User: What does the starting design look like, and how does it sit on the target, the Mycobacteroides lipoprotein LppU?

Target: MKITGKSKDAALALTDCNAPDTTHRIIQRVATPNECVRDADRRYYRNTAAGEWTACLDIYWNINDCLSVTNEGTHRVACNDSAAPIRIRATKLVLGVANAQMCPVGYPHPVRQYTICTEAQGWQ

Starting binder: GYNTFKETDDYYYLELGDDDPDDPNSETIRLAMNVPKSKVSKIKNIGDLYEVIELFKELKNTTDKKERKKIISKILKLMQKIMKDLQ

Predicted starting complex, target first:
């Protein structure tokens, strides 16, 4: 899955999980956004003639791969792409912990009790 | 649980989050950043860090949902700017 656009104008496109531009994965398919687990990274809601539909999404982290995660969107970047405004590399998944104090940059998940640790590239 | 600031002897810990289940296309913001005090000199404008701290204090005293979203968005932009400076 990948997401384009901002907030209420965002668009969701299906991608192969192995596609190089995949940024999110569906973790739940539910009717309304409040049915998503509270620590889901994103919600994508549509109300169509077939009914309400919500994809509950997590960022698709791969260890040692870099992402640019901003309020403008999430996209894959080369870790050495100095032109990218933000380059963070996923370093580890910490199970049983919703506390990111030991991560340089972290993405805590307090309900599912895990944390993604990342390192900003160039932070030598 | 989100939206906390902690200063220790060695670092500034910043944890920002926003999840609005009533927004049908809610963008969940969850970002924790541990800024070592030894790297604070790499921040191009140290006022950005002080502004983040003041915005966390303002957020603590803000109950209006729309105003909270504005403050959280501003904190996120500043945290990302600081992260870029430290790269």
């Amino acid at each position: 899955m990948k997401i384009t656009g901002k907030s209420k104008d965002a668009a969701l496109a299906l991608t192969d999980c192995n596609a190089p531009d995949t940024t999110h994965r569906i973790i739940q398919r539910v009717a309304t956004p409040n049915e998503c687990v509270r620590d889901a990274d994103r919600r994508y809601y549509r109300n169509t003639a077939a009914g309400e539909w919500t994809a509950c999404l997590d960022i698709y982290w791969n260890i040692n791969d870099c992402l640019s995660v901003t309020n403008e969107g999430t996209h894959r970047v080369a870790c050495n792409d100095s032109a990218a405004p933000i380059r963070i590399r996923a370093t580890k998944l910490v199970l049983g912990v919703a506390n990111a104090q030991m991560c340089p940059v972290g993405y805590p998940h307090p309900v599912r009790q895990y944390t993604i640790c990342t390192e900003a590239q160039g932070w030598q | 649980g989100y939206n906390t600031f902690k200063e220790t002897d060695d670092y500034y810990y910043l944890e920002l989050g926003d999840d609005d289940p009533d927004d049908p296309n809610s963008e969940t913001i969850r970002l924790a950043m541990n800024v070592p005090k030894s790297k604070v000199s790499k921040i191009k404008n140290i006022g950005d860090l002080y502004e983040v701290i003041e915005l966390f204090k303002e957020l603590k005293n803000t109950t209006d949902k729309k105003e909270r979203k504005k403050i959280i968005s501003k904190i996120l932009k500043l945290m990302q700017k600081i992260m870029k400076d430290l790269q």

Advisor: This 87-residue minibinder lies along two target strands. Its S26 and T28 pair backbones with target R43 and D41, while its A32 and N34 pair with G106 and P104. Its third helix rests against target I86 and W123. All structures and outcomes here are computed predictions, untested by experiment.

User: What happens with A to K at position 32 and Q to D at position 87 of the binder?

Advisor: This mutant is predicted to destabilize the complex greatly, leaving no reliable pose. Binder Q87 originally hydrogen-bonds to target R87's backbone, and A32 lies against G106. Lysine may crowd that strand pairing, but either substitution could be responsible.

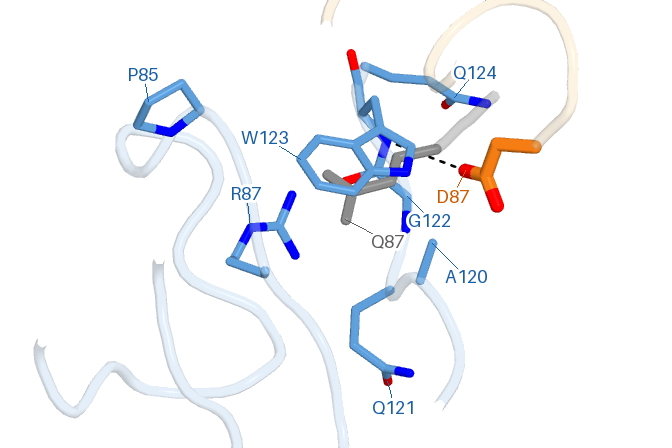
Q to D at position 87 near target R87 and W123, with the old side chain gray, the new orange and target residues blue. These views use one predicted model apiece and draw its polar contacts as dashes; the text follows the consensus of the predictions, so the two can differ.

User: What about G to E at position 17, S to W at 26, G to K at 47 and L to F at 49?

Advisor: Together they are predicted to stabilize the complex greatly, making this the current lead. Binder E17 gains a salt bridge to target R38. W26 only grazes target D41, R42 and R43, losing serine's backbone pairing. Positions 47 and 49, in the second helix, make no lasting target contact.

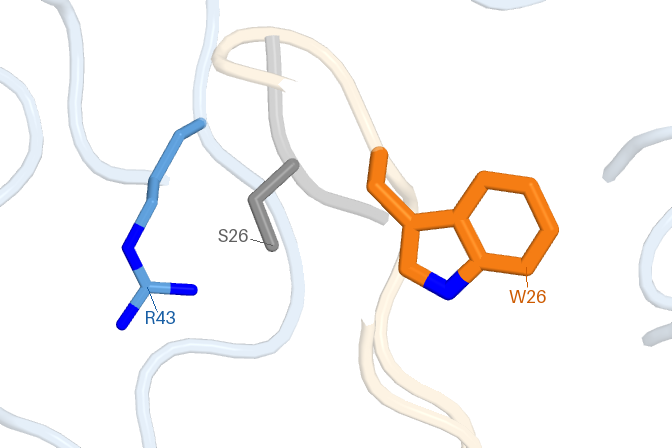
S to W at position 26, beside target R43.

User: And reverting E to G at position 17?

Advisor: That is predicted to destabilize the complex. Glycine cannot bridge to target R38, suggesting that the acid contributes, though glycine may also loosen the binder's second strand.

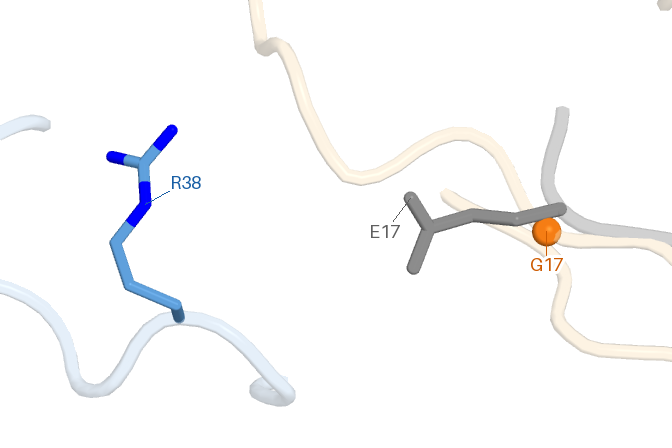
E to G at position 17, beside target R38.

User: And reverting W to S at position 26?

Advisor: The prediction is a less stable complex. Both loop residues merely brush target R42 and R43, so local contacts explain little. Tryptophan may help position the binder, since without it binder Y2 leaves target P110.

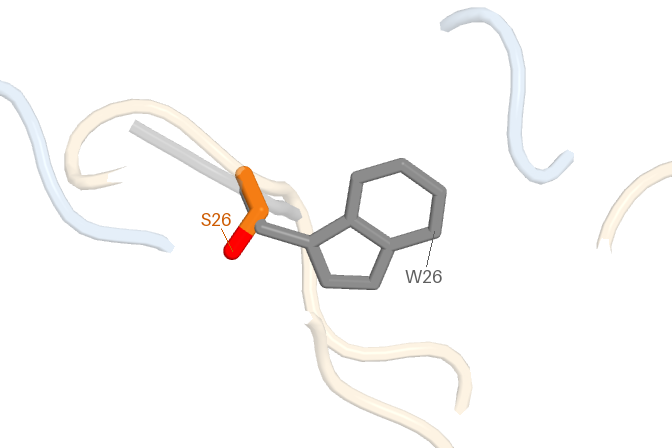
W to S at position 26, with no target residue close enough to draw.

User: What do N to S at position 25 and N to F at 34 do?

Advisor: They are predicted to destabilize the complex severely, with no dependable placement. In the current lead, N25 hydrogen-bonds to target Y45's backbone and N34 to Q101's. Serine may fall short, and phenylalanine has no polar group to offer.

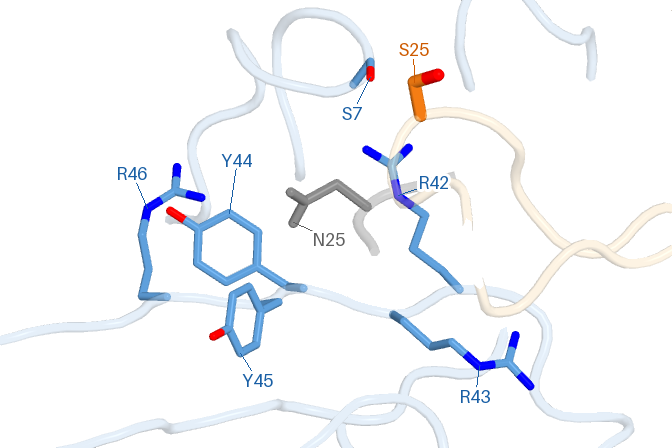
N to S at position 25, overlaid on the earlier pose near target R42 and Y45.

User: How about R to Y at position 30 and Q to K at 87?

Advisor: A large destabilization is predicted, and the pose becomes uncertain. Binder R30 forms a salt bridge with target D41 and hydrogen-bonds to the neighboring backbone, a network tyrosine probably cannot reproduce. Replacing Q87, which rests on target Q121, may also matter.

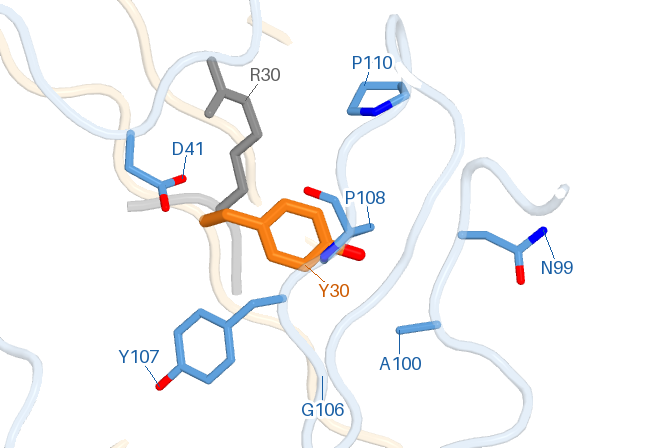
R to Y at position 30, overlaid on the earlier pose near target D41 and P108.

User: Suppose we take E to Y at position 27, T to K at 28, N to Y at 34 and L to I at 76.

Advisor: The set is predicted to destabilize the complex heavily, without a trustworthy pose. It removes binder E27's salt bridge to target R42 and puts lysine near R43, perhaps causing repulsion. N34's bond to target Q101 and L76's packing on N71 are also at stake.

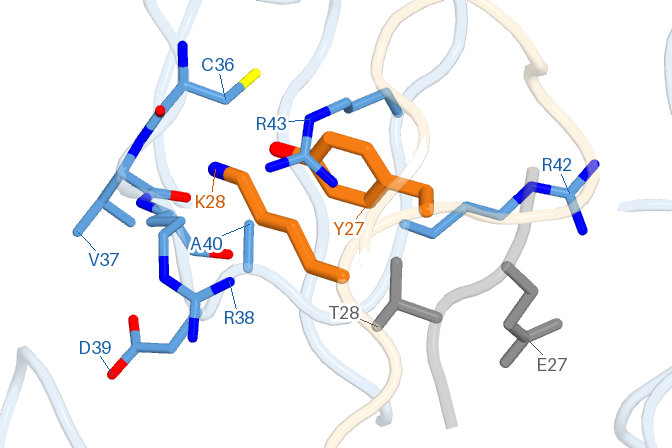
E to Y at position 27 and T to K at 28, overlaid on the earlier pose near target R42 and R43.

User: What of Y to S at position 2, K to Y at 6, E to K at 17 and P to T at 24?

Advisor: These are predicted to destabilize the complex sharply, and the binder finds no clear placement. The rings of binder Y2 and P24, which pack on target P110 and Y45 respectively, disappear, and K17 may repel target R38. Binder K6 only skims Q101 beforehand.

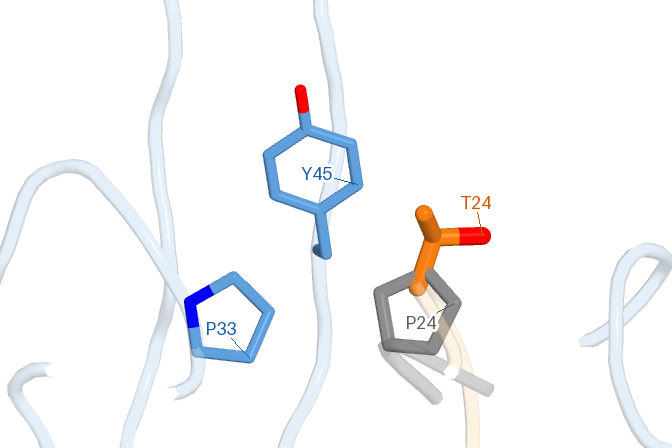
P to T at position 24, near target P33 and Y45.

User: And T to I at position 28 with Q to F at 80?

Advisor: This pair is predicted to destabilize the complex. Binder I28 packs on target D41 and R43 but loses the backbone pairing with D41. F80 trades a hydrogen bond to target V69 for packing on I86. The added hydrophobic contact apparently fails to compensate.

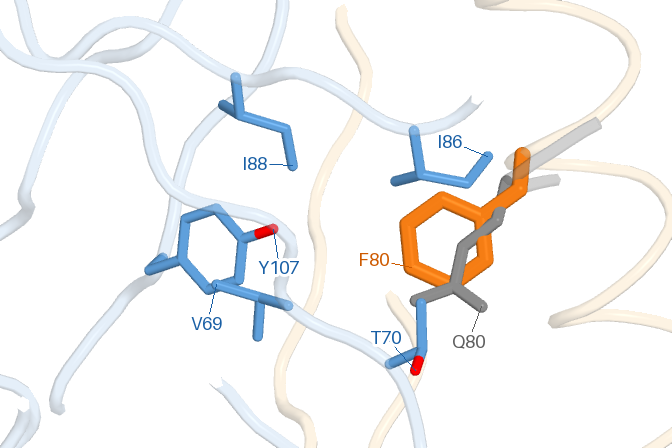
Q to F at position 80, near target V69, T70 and I86.

User: What follows from K to S at position 6, N to L at 25, E to D at 27 and N to Q at 34?

Advisor: Destabilization is predicted. Binder L25 packs on target Y45 instead of hydrogen-bonding. D27 keeps the R42 bridge but loses bonds to target H24 and T74, plausibly because it is shorter. Q34 keeps its pairing with target P104 but loses Q101, as does S6. No single cause is isolated.

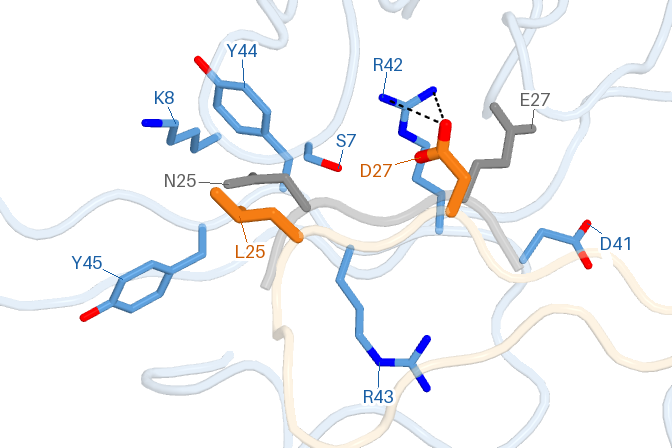
E to D at position 27 and N to L at 25, near target R42 and Y45.

User: What about R to N at position 30 alone?

Advisor: It is predicted to destabilize the complex greatly. Asparagine contacts target P108 but loses the D41 salt bridge and the backbone bonds to R38, D39 and A40. Arginine's reach and charge both seem important.

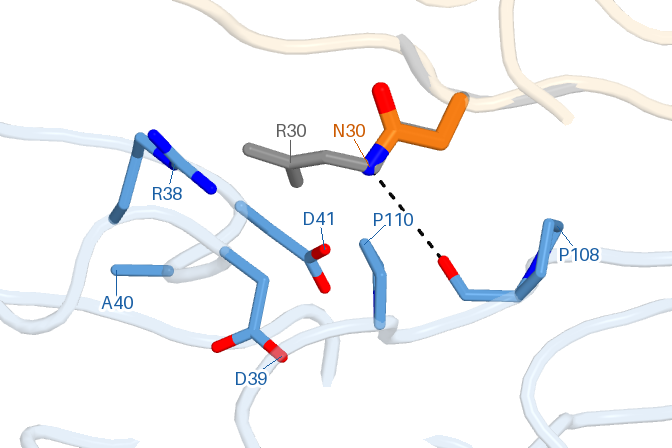
R to N at position 30, near target D39, D41 and P108.

User: And Y to K at position 2, P to E at 24, A to V at 32 and N to M at 34?

Advisor: The complex is predicted to be far less stable, with its pose unresolved. Binder Y2 and P24 again give up their rings. Valine may crowd target G106 and P108, where alanine fits, and methionine cannot replace asparagine's hydrogen bond to Q101.

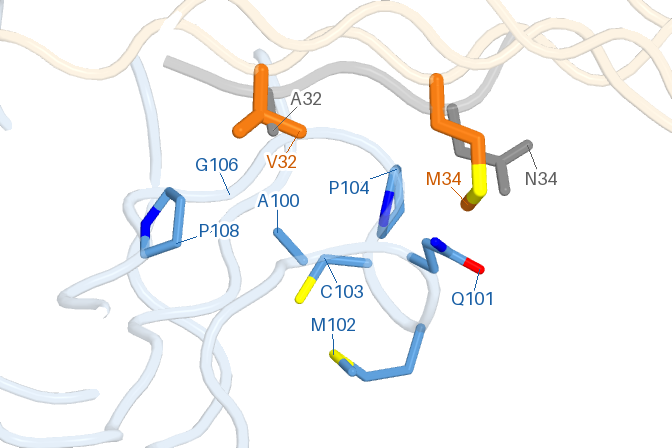
A to V at position 32 and N to M at 34, overlaid on the earlier pose near target Q101 and G106.

User: How do A to S at position 32 and Q to N at 80 fare?

Advisor: Predicted stability is essentially unchanged, so the current lead stays. Binder S32 preserves the pairing with target G106 and adds a hydrogen bond there, suggesting that small side chains fit. N80 exchanges target V69 and T70 for I86.

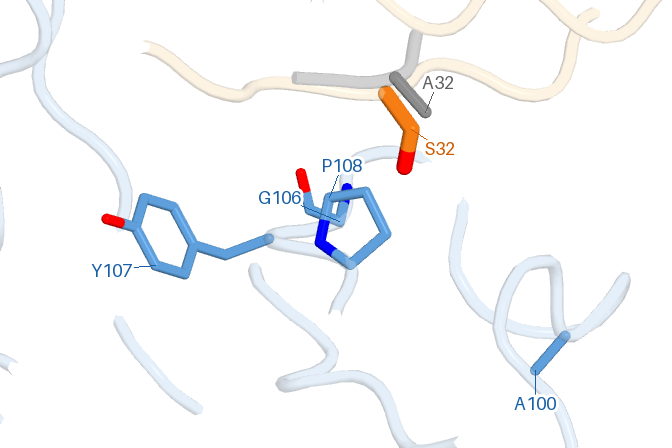
A to S at position 32, near target G106 and P108.

User: What does E to R at position 17 do?

Advisor: It is predicted to destabilize the complex. The bridge to target R38 disappears, R17 finds no steady partner, and the binder shifts. As with glycine, losing the acid is a plausible cause.

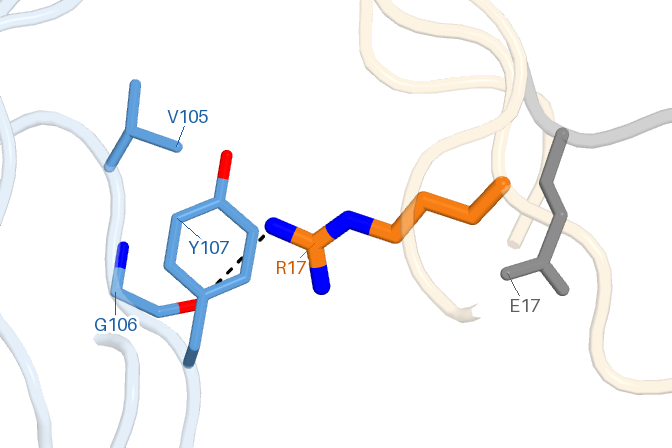
E to R at position 17, with the old binder overlaid on the new pose near target V105, G106 and Y107.

User: And E to N at position 15?

Advisor: The mutant is predicted to leave stability about where it is, and is not kept. Binder E15 only grazes target N99, and asparagine makes no lasting contact. Binder E17's bridge to R38 also vanishes, so that bridge appears dispensable when other contacts rearrange.

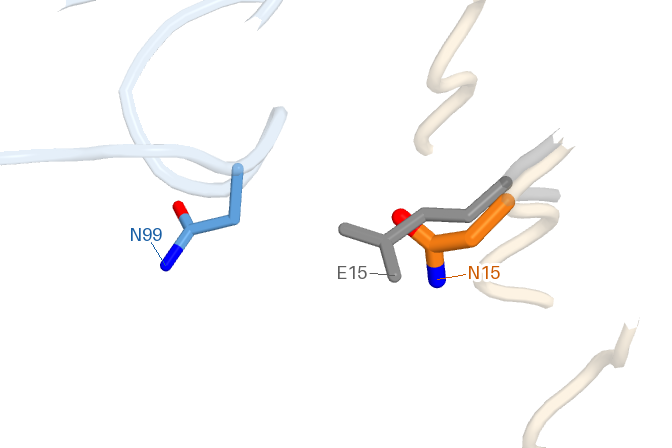
E to N at position 15, beside target N99.

User: What about V to L at position 52 with E to K at 67?

Advisor: This mutant is predicted to stabilize the complex and becomes the current lead. Neither helical position contacts the target steadily, before or after. The pose shifts, bringing binder Y11 to target Q101 and Y13 to N99, so the benefit is presumably indirect.

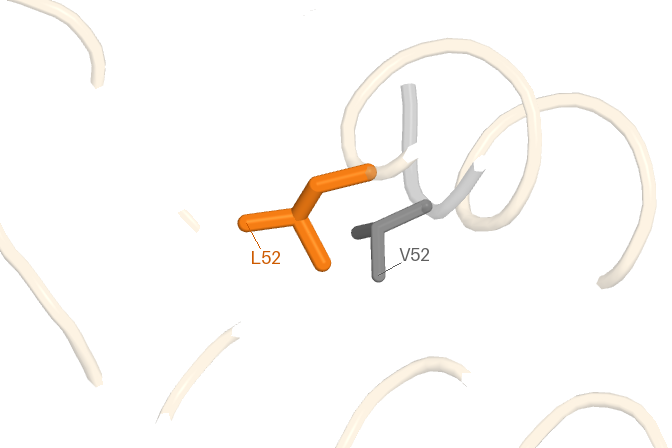
V to L at position 52, with no target residue close enough to draw.

User: And D to S at position 23, N to D at 25, L to N at 31 and L to D at 76?

Advisor: They are predicted to destabilize the complex drastically, leaving no credible pose. Both binder leucines pack on target I86, a hydrophobic surface unlikely to suit polar replacements. Aspartate also cannot donate N25's hydrogen bond to target Y45. Binder D23 has no steady contact to lose.

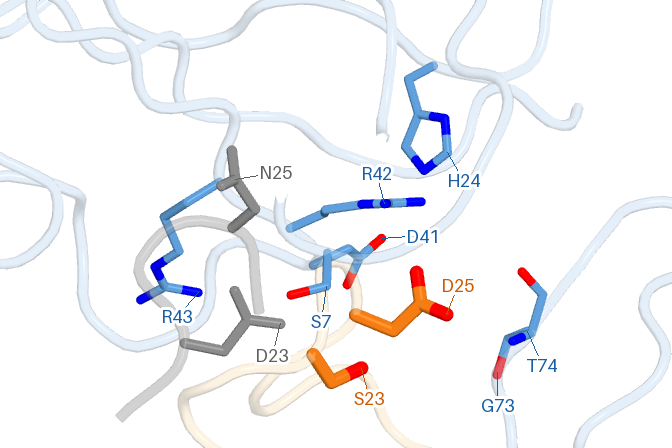
N to D at position 25 and D to S at 23, overlaid on the earlier pose near target S7 and R42.

User: What happens with K to L at position 6?

Advisor: Stabilization is predicted, and this becomes the current lead. Either side chain only skims target Q101, so direct contact does not explain it. Elsewhere, binder N25 gains packing on target Y45, while L31 loses V69.

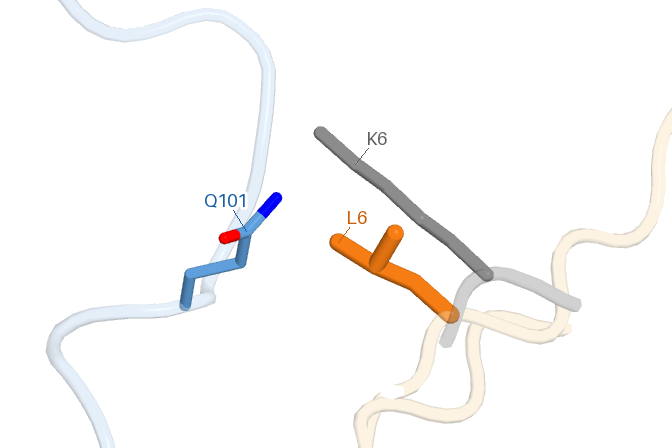
K to L at position 6, beside target Q101.

User: And W to Y at position 26 with L to N at 31?

Advisor: The pair is predicted to destabilize the complex greatly, and the placement becomes unreliable. In the current lead, W26 packs on target P33 and R43, and L31 on I86. A smaller ring and a polar amide may each weaken that packing.

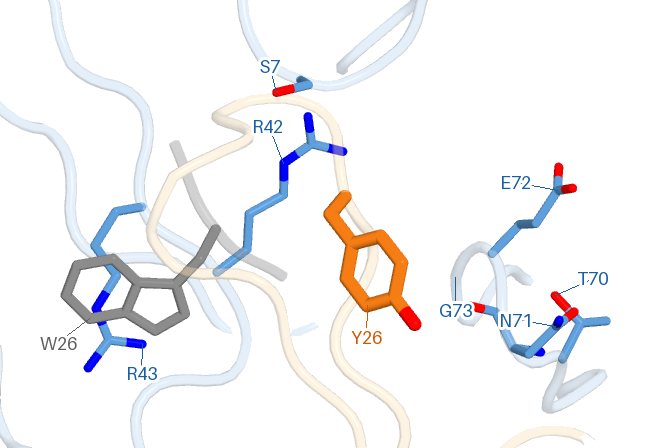
W to Y at position 26, overlaid on the earlier pose near target R42 and R43.

User: Which design comes out best, and what does this target want?

Advisor: The best carries L6, E17, W26, K47, F49, L52 and K67. It is predicted to form a far more stable complex than the start, with a confidently modelled interface.

Final binder: GYNTFLETDDYYYLELEDDDPDDPNWETIRLAMNVPKSKVSKIKNIKDFYELIELFKELKNTTDKKKRKKIISKILKLMQKIMKDLQ

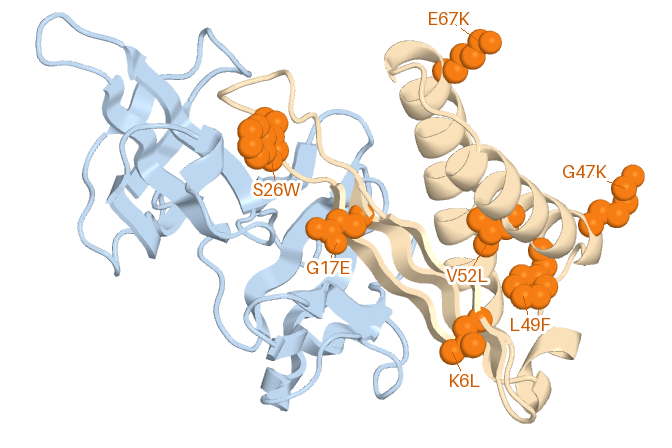
The final complex, with the target pale blue, the binder pale orange and side chains differing from the start as orange spheres.

The predictions favor backbone pairing along both target strands, through binder positions 26, 28, 32 and 34. Single substitutions support R30, which bridges to target D41, along with W26 and L6. They also favor E17, although its bridge to R38 is not steady in the final model.

Combined substitutions suggest, less firmly, keeping an acid at binder position 27 for target R42, asparagines at 25 and 34 for backbone hydrogen bonds, a small residue at 32, and leucines at 31 and 76 against target I86. The predictions discourage shortening R30, placing a positive charge at 17, adding bulk at 32 or 34, and making those leucines polar.